The target is a CARD domain-containing protein from Eleutherodactylus coqui.

Target sequence: MISYCFLFIFTEKMQDLASATQRLSLREVSCGLSQHHSNHFLDIHLGDLTRLITMVAPVLDDLLPQKLISHEQYHNVHKEKSTEKQMRALYDCTSCLRDVDKDKVIKALRRHNPSSRIWELDSL

Starting nanobody, numbered sequentially along the chain: DVQLVESGGGLVQPGGSLRLSCAASESIYNVYALAWYRQGPGEQRELVAVIRKFAPTKYADSVKGRFTISRDNAKNMVYLLMSNLRPEDTAVYYCNRGRRGPWGQGTQVTVSS

Computed backbone of the complex, before any changes:
Amino acid sequence: MISYCFLFIFTEKMQDLASATQRLSLREVSCGLSQHHSNHFLDIHLGDLTRLITMVAPVLDDLLPQKLISHEQYHNVHKEKSTEKQMRALYDCTSCLRDVDKDKVIKALRRHNPSSRIWELDSL
Amino acid sequence: DVQLVESGGGLVQPGGSLRLSCAASESIYNVYALAWYRQGPGEQRELVAVIRKFAPTKYADSVKGRFTISRDNAKNMVYLLMSNLRPEDTAVYYCNRGRRGPWGQGTQVTVSS
Repeated sequence: MISYCFLFIFTEKMQDLASATQRLSLREVSCGLSQHHSNHFLDIHLGDLTRLITMVAPVLDDLLPQKLISHEQYHNVHKEKSTEKQMRALYDCTSCLRDVDKDKVIKALRRHNPSSRIWELDSL
Repeated sequence: DVQLVESGGGLVQPGGSLRLSCAASESIYNVYALAWYRQGPGEQRELVAVIRKFAPTKYADSVKGRFTISRDNAKNMVYLLMSNLRPEDTAVYYCNRGRRGPWGQGTQVTVSS
């Protein structure tokens, strides 16, 4: 599924005739490739999150008012048939966010999944 | 690669207090776990405290209630406030991220009258 970050940028009002299409292409590729270069908890621990997070729907209810996801993204995540697929869809929606906004996603995940073992995997 | 430099050690009397500092060479904003370890003479390095961005702090049982770990992301600093120090707290203290090296020089804490 193409990232909604890409679609949002495509519909924005920034105009540079020479690079508009190239910028959208580069951002889509950059965003996908930068997943491996981001050191954010959300990016590093996606595999653990998909296994250990059991409550995604109430997380979406936190994120929507903060404008961290769109209404379309909310629906696309919510429609998934399993929490594992919901968590992956949520990642696709949030993978291009700034690190400070990814922090808000993790805080919402912790709020609605406080007893998850994911929060203990960082033990040294 | 983040380099971590320990400082603030010294000689202190039993019951005294000391604050150790750990300066990072670059932003620690996305470093979600930072820890203090210590190694006494002839002993293995042991975890003292860990501060985690998205999980509760943890302390070794031997230091609970006496030591406080904290972080200042704006200054790229990690601190260990040690109170009510005992001779058995004598060690070289190290700051590290995650479960891997490399280790810095450490800072010596000596608790003696």

All structures and outcomes here come from computational prediction rather than from an assay.

## Mutant 1: F54T

Carrying F54T, the binder is predicted to bind less well than its parent, the starting design. Phe54 in CDR2 packs against target Phe41, Asp103, Ile106 and Trp119, and its backbone hydrogen-bonds to target Arg110. The mutant has no reliable pose, but threonine is probably too small to cover this largely hydrophobic patch.

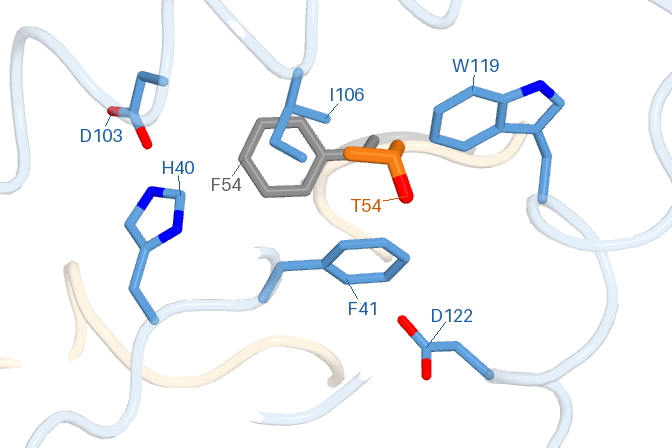
F54T overlaid on the parent's pose near target Phe41, Ile106 and Trp119, with the old side chain gray, the new one orange and target residues blue. Only one of the repeated predictions is pictured each time, with dashes for its possible hydrogen bonds; the text follows the consensus of the predictions, so the two can differ.

## Mutant 2: N30S

All told, the N30S mutant is expected to bind more weakly. Asn30 in CDR1 rests against target Asp99 and hydrogen-bonds to it. With serine the complex cannot be placed confidently, perhaps because the shorter side chain falls short of that carboxylate.

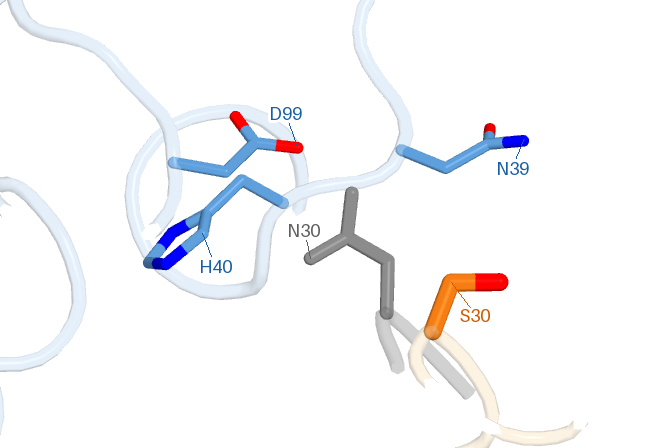
N30S with target Asn39, His40 and Asp99.

## Mutant 3: F54W/R97H

For F54W/R97H, predicted binding improves, and this mutant becomes the parent. Trp54 keeps the contacts with target Phe41, Asp103, Ile106 and Arg110, trading Trp119 for Lys107. In CDR3, Arg97 has no stable contact, while His97 just grazes target Leu121. The pose shifts: binder Tyr29 leaves target Val100 and Asp103, and binder Asn30 gains hydrogen bonds involving target Asn39, Phe41 and His45. This comparison cannot apportion credit between the mutations.

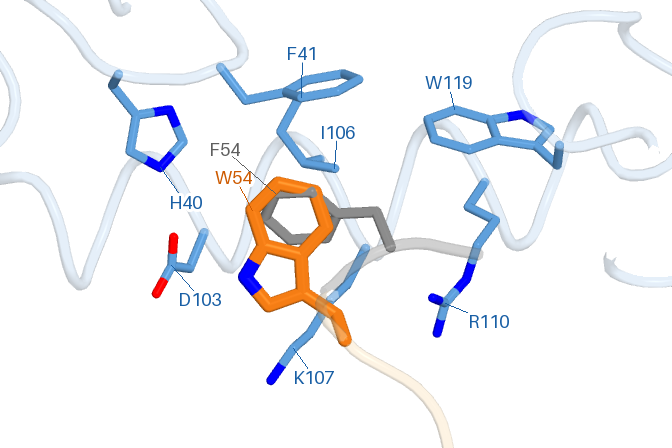
F54W with target Phe41, Asp103, Ile106, Lys107, Arg110 and Trp119.

## Mutant 4: R52Y

Judged against the parent, R52Y greatly diminishes predicted binding. Here Arg52 in CDR2 lies against target Asp122 and forms a salt bridge with it. Neutral tyrosine cannot supply that pairing, which may matter in this particular pose, though the mutant yields no dependable structure to check.

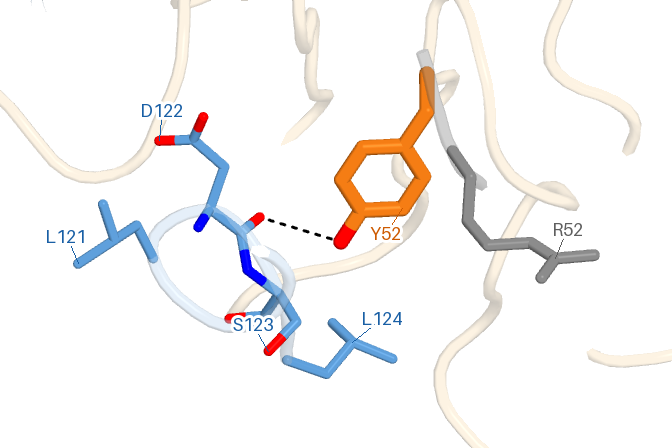
R52Y with target Leu121, Asp122, Ser123 and Leu124.

## Mutant 5: A33R

A33R, in the binder's CDR1, sharply weakens modelled binding. Ala33 packs against target Leu121, whereas the arginine mutant finds no convincing pose. A long, charged side chain plausibly crowds a spot suited to a methyl group.

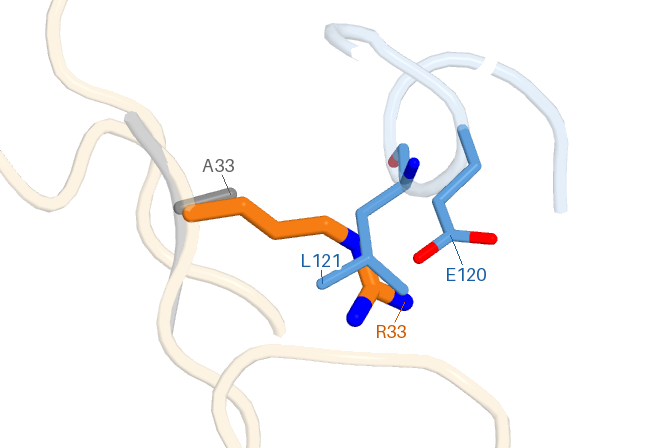
A33R overlaid on the parent's pose near target Glu120 and Leu121.

## Mutant 6: A35R/H97N

With A35R/H97N, predicted affinity is far below the parent's. Ala35 in CDR1 and His97 in CDR3 each only brush target Leu121, and the mutant's pose is uncertain. Such slight contacts do not explain the loss. Arginine may be too bulky at position 35, but neither mutation is tested alone.

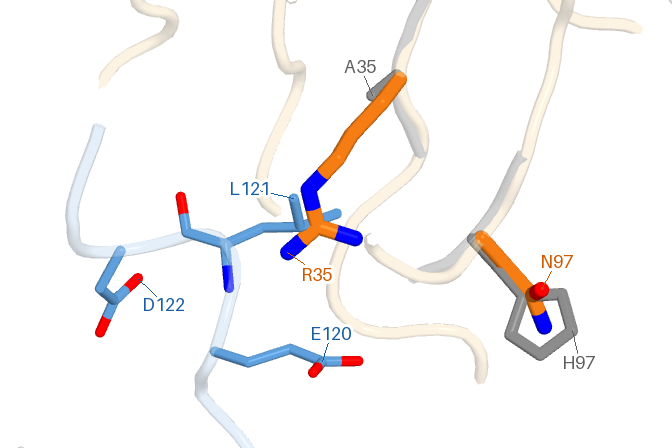
A35R/H97N overlaid on the parent's pose near target Glu120, Leu121 and Asp122.

## Mutant 7: Y32N

Carrying Y32N, the binder is predicted to bind better, and the mutation is kept. Tyr32 in CDR1 touches target Phe41, Arg110, Trp119 and Asp122, hydrogen-bonding to Arg110 and Asp122. Asn32 retains only the packing on Phe41 and Asp122.

The pose shifts again. Binder Tyr29 regains its hydrogen bond to target Asp103, while binder Asn30 exchanges its bonds to target Asn39, Phe41 and His45 for one to Asp99 and packing on Asn39. The smaller residue may let CDR1 settle against the target's acidic helix.

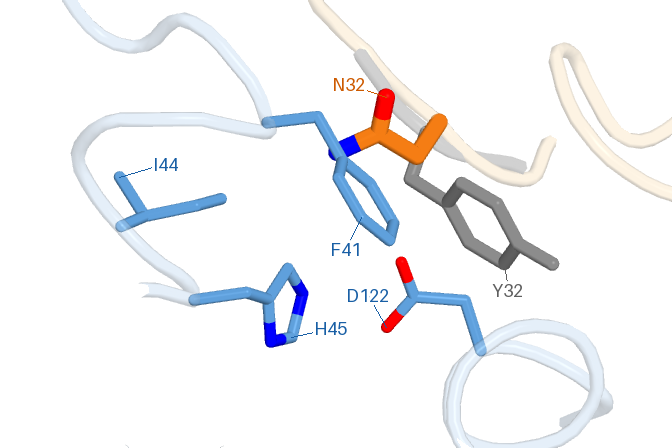
Y32N near target Phe41, His45 and Asp122, with the old binder overlaid on the new pose.

## Mutant 8: A33P/K53E

All told, A33P/K53E is expected to bind much more weakly, and no credible pose emerges. In the parent, Ala33 packs on target Asp122 and Leu124, and Lys53 in CDR2 forms a salt bridge with target Asp103. Glutamate would turn that attraction into repulsion, while proline could distort CDR1. Either might account for the loss.

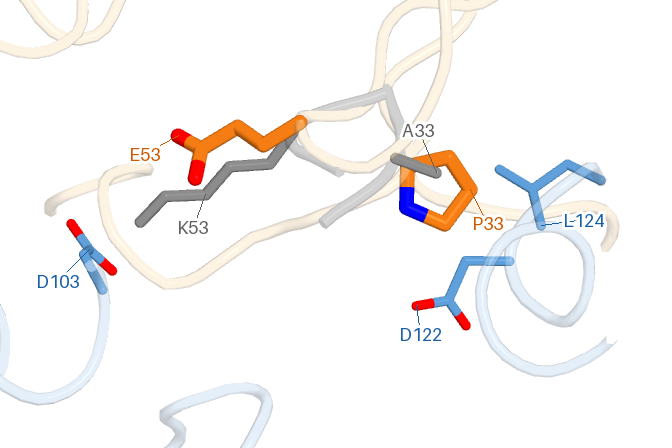
A33P/K53E overlaid on the parent's pose near target Asp103, Asp122 and Leu124.

## Mutant 9: N30D

For N30D, predicted binding deteriorates severely, leaving the pose unresolved. Binder Asn30 packs against target Asn39 and His40 and hydrogen-bonds to Asp99. Aspartate is similar in shape but replaces a hydrogen-bond donor with a negative charge facing another carboxylate. Together with N30S, this suggests that both reach and donor chemistry matter.

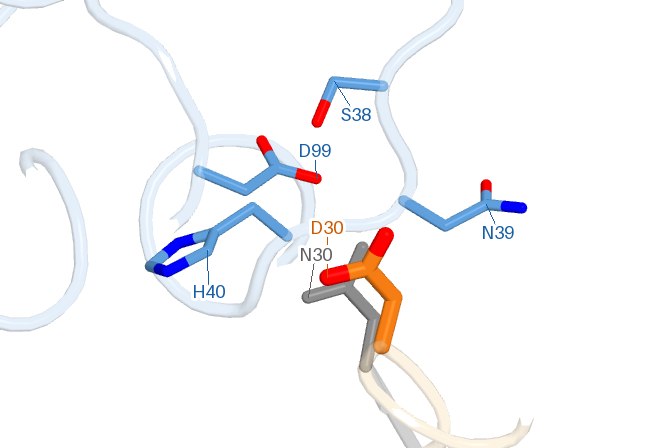
N30D with target Asn39, His40 and Asp99.

## Mutant 10: R99S

Judged against the parent, R99S reduces predicted binding. Arg99 in CDR3 packs on Leu124, the target's last residue, and hydrogen-bonds to its backbone. Ser99 makes only marginal contact, presumably because it is too short for either role.

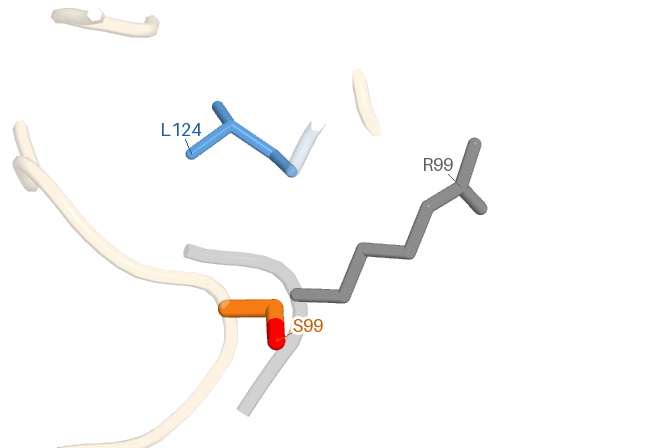
R99S with target Leu124.

## Mutant 11: R52K

R52K, in the binder's CDR2, leaves modelled binding about as it is, so the parent stays. Arg52 now forms a salt bridge with target Glu120 and packs on Ser123. Lys52 pairs with both Glu120 and Asp122, packs on Asp122 and Leu124, and hydrogen-bonds to the Leu124 backbone. Binder Lys58 also gains a bond to that backbone, while binder Arg99 loses its own and picks up target Ser123. The added contacts bring no evident benefit.

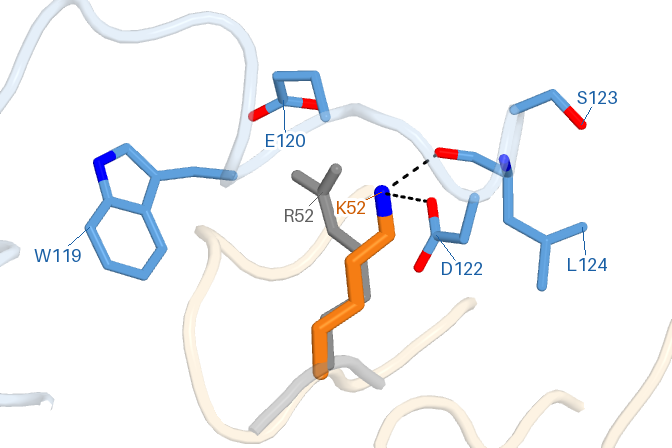
R52K with target Glu120, Asp122, Ser123 and Leu124.

## Mutant 12: W54F

With the reversion W54F, predicted affinity falls below the parent's. Binder Phe54 preserves the packing on target Phe41, Asp103, Ile106 and Trp119 and the backbone bond to Arg110, but lacks tryptophan's contact with Lys107. This isolates a benefit of Trp54 in the current parent, probably because its larger ring covers more of the helix.

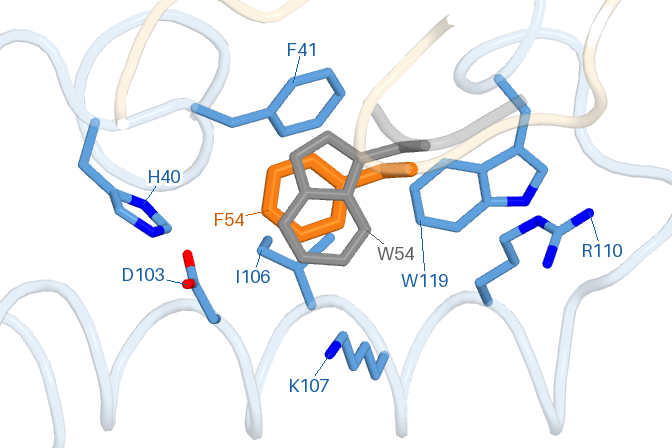
W54F with target Phe41, Asp103, Ile106, Lys107, Arg110 and Trp119.

## Mutant 13: A33P/K53D

Carrying A33P/K53D, the binder is predicted to be severely impaired and cannot be reliably positioned. Aspartate replaces the lysine that pairs with target Asp103, and proline replaces the alanine against target Asp122 and Leu124. Charge repulsion is again plausible, but both acidic mutants share A33P, so the causes remain entangled.

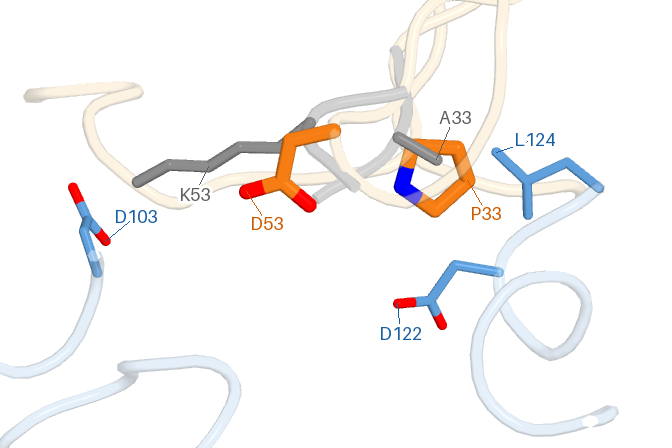
A33P/K53D overlaid on the parent's pose near target Asp103, Asp122 and Leu124.

## Mutant 14: Y29A

All told, Y29A is expected to bind far more weakly. Tyr29 in CDR1 packs against target Asp103 and hydrogen-bonds to it. Alanine lacks both ring and hydroxyl, and the absence of a well-defined pose suggests that tyrosine helps anchor this loop.

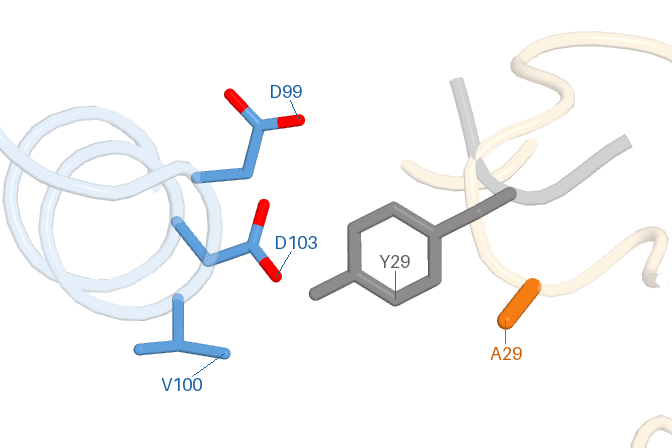
Y29A with target Asp99, Val100 and Asp103.

## Mutant 15: N30S/R99W

For N30S/R99W, predicted binding deteriorates markedly, with no trustworthy pose. The binder gives up the asparagine that engages target Asn39, His40 and Asp99 and the arginine that holds target Leu124. N30S alone is unfavorable in the starting design, so tryptophan's share of the loss is unclear.

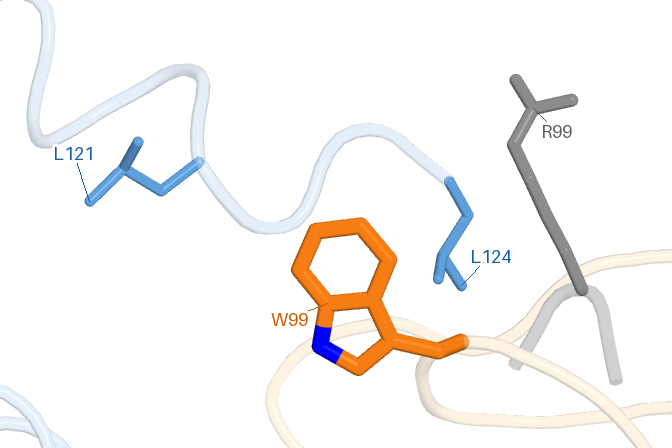
R99W overlaid on the parent's pose near target Leu121 and Leu124.

## Mutant 16: R99F

Judged against the parent, R99F greatly diminishes predicted binding. Binder Phe99 still packs on target Leu124 but cannot make arginine's hydrogen bond to its backbone. Hydrophobic contact alone appears insufficient, and positive charge may be useful near this acidic tail.

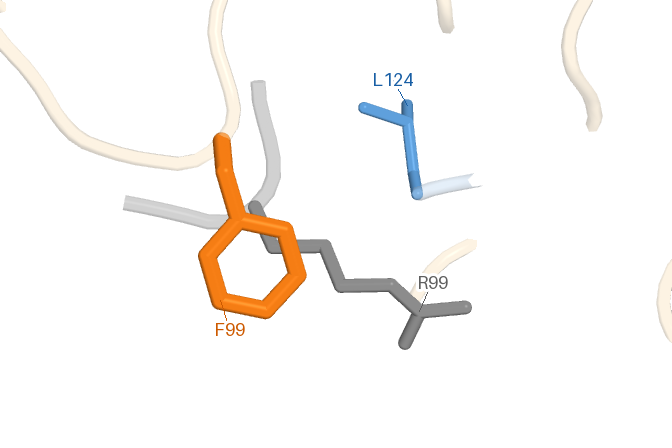
R99F with target Leu124.

## Mutant 17: R52Y

R52Y, in the binder's CDR2, strengthens modelled binding on this parent and is kept. Tyr52 packs against target Glu120, replacing arginine's salt bridge there and its contact with Ser123. Binder Asn32 gains hydrogen bonds to the backbone of target Trp119 and Leu121, while binder Arg99 releases target Leu124.

The parent differs from that of mutant 4 only by Y32N, so the opposite outcomes tie position 52 to position 32. Asparagine may leave room for the tyrosine ring while securing the target's tail through its backbone.

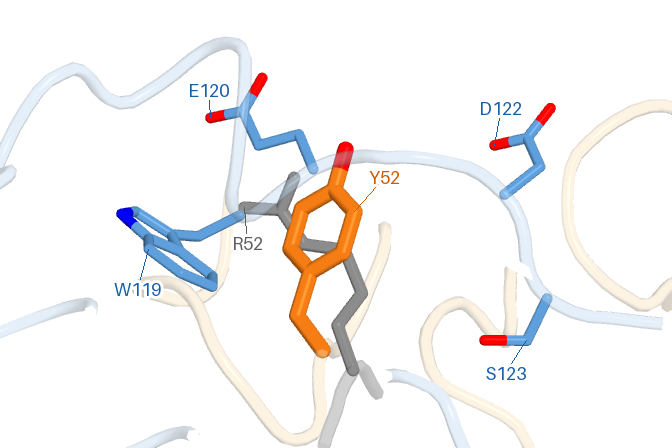
R52Y with target Trp119, Glu120, Asp122 and Ser123.

## What the predictions favor

The best design overall carries Y32N/R52Y/F54W/R97H. It has a confidently modelled interface and is predicted to bind far better than the starting nanobody.

Final sequence: DVQLVESGGGLVQPGGSLRLSCAASESIYNVNALAWYRQGPGEQRELVAVIYKWAPTKYADSVKGRFTISRDNAKNMVYLLMSNLRPEDTAVYYCNHGRRGPWGQGTQVTVSS

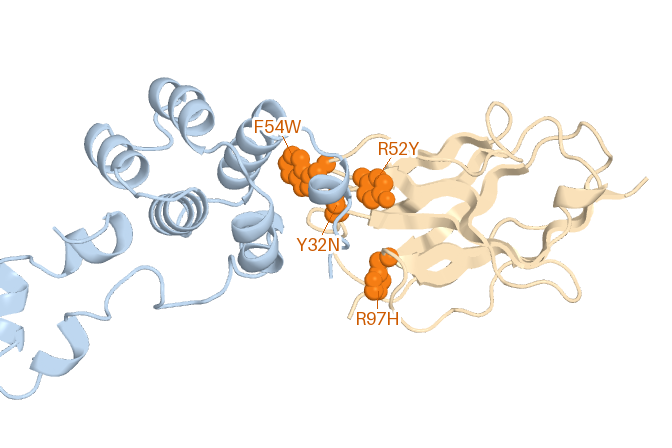
The final complex, with the target pale blue, the binder pale orange and side chains that differ from the start shown as orange spheres.

The predictions favor a large aromatic residue at binder position 54, with tryptophan spanning target Phe41, Asp103, Ile106, Lys107 and Trp119. The target's acids suit donors and positive charges: Tyr29 and Lys53 for Asp103, Asn30 for Asp99, and Lys58 for Glu120, although Lys53 is never mutated alone and Lys58 is untested. Along the target's tail, the compact, polar Asn32 is preferred, and Tyr52 is favored only in its company.

The predictions disfavor shrinking binder residues 29, 30 or 54, placing an acid at 30, or placing arginine at 33. Acids at 53, proline at 33 and arginine at 35 are suspect, but appear only in double mutants. Arginine fares best among the residues tried at binder position 99, although its contact with target Leu124 is absent from the final model. Because the pose can shift, a mutation rejected on one parent may merit another test on a later one.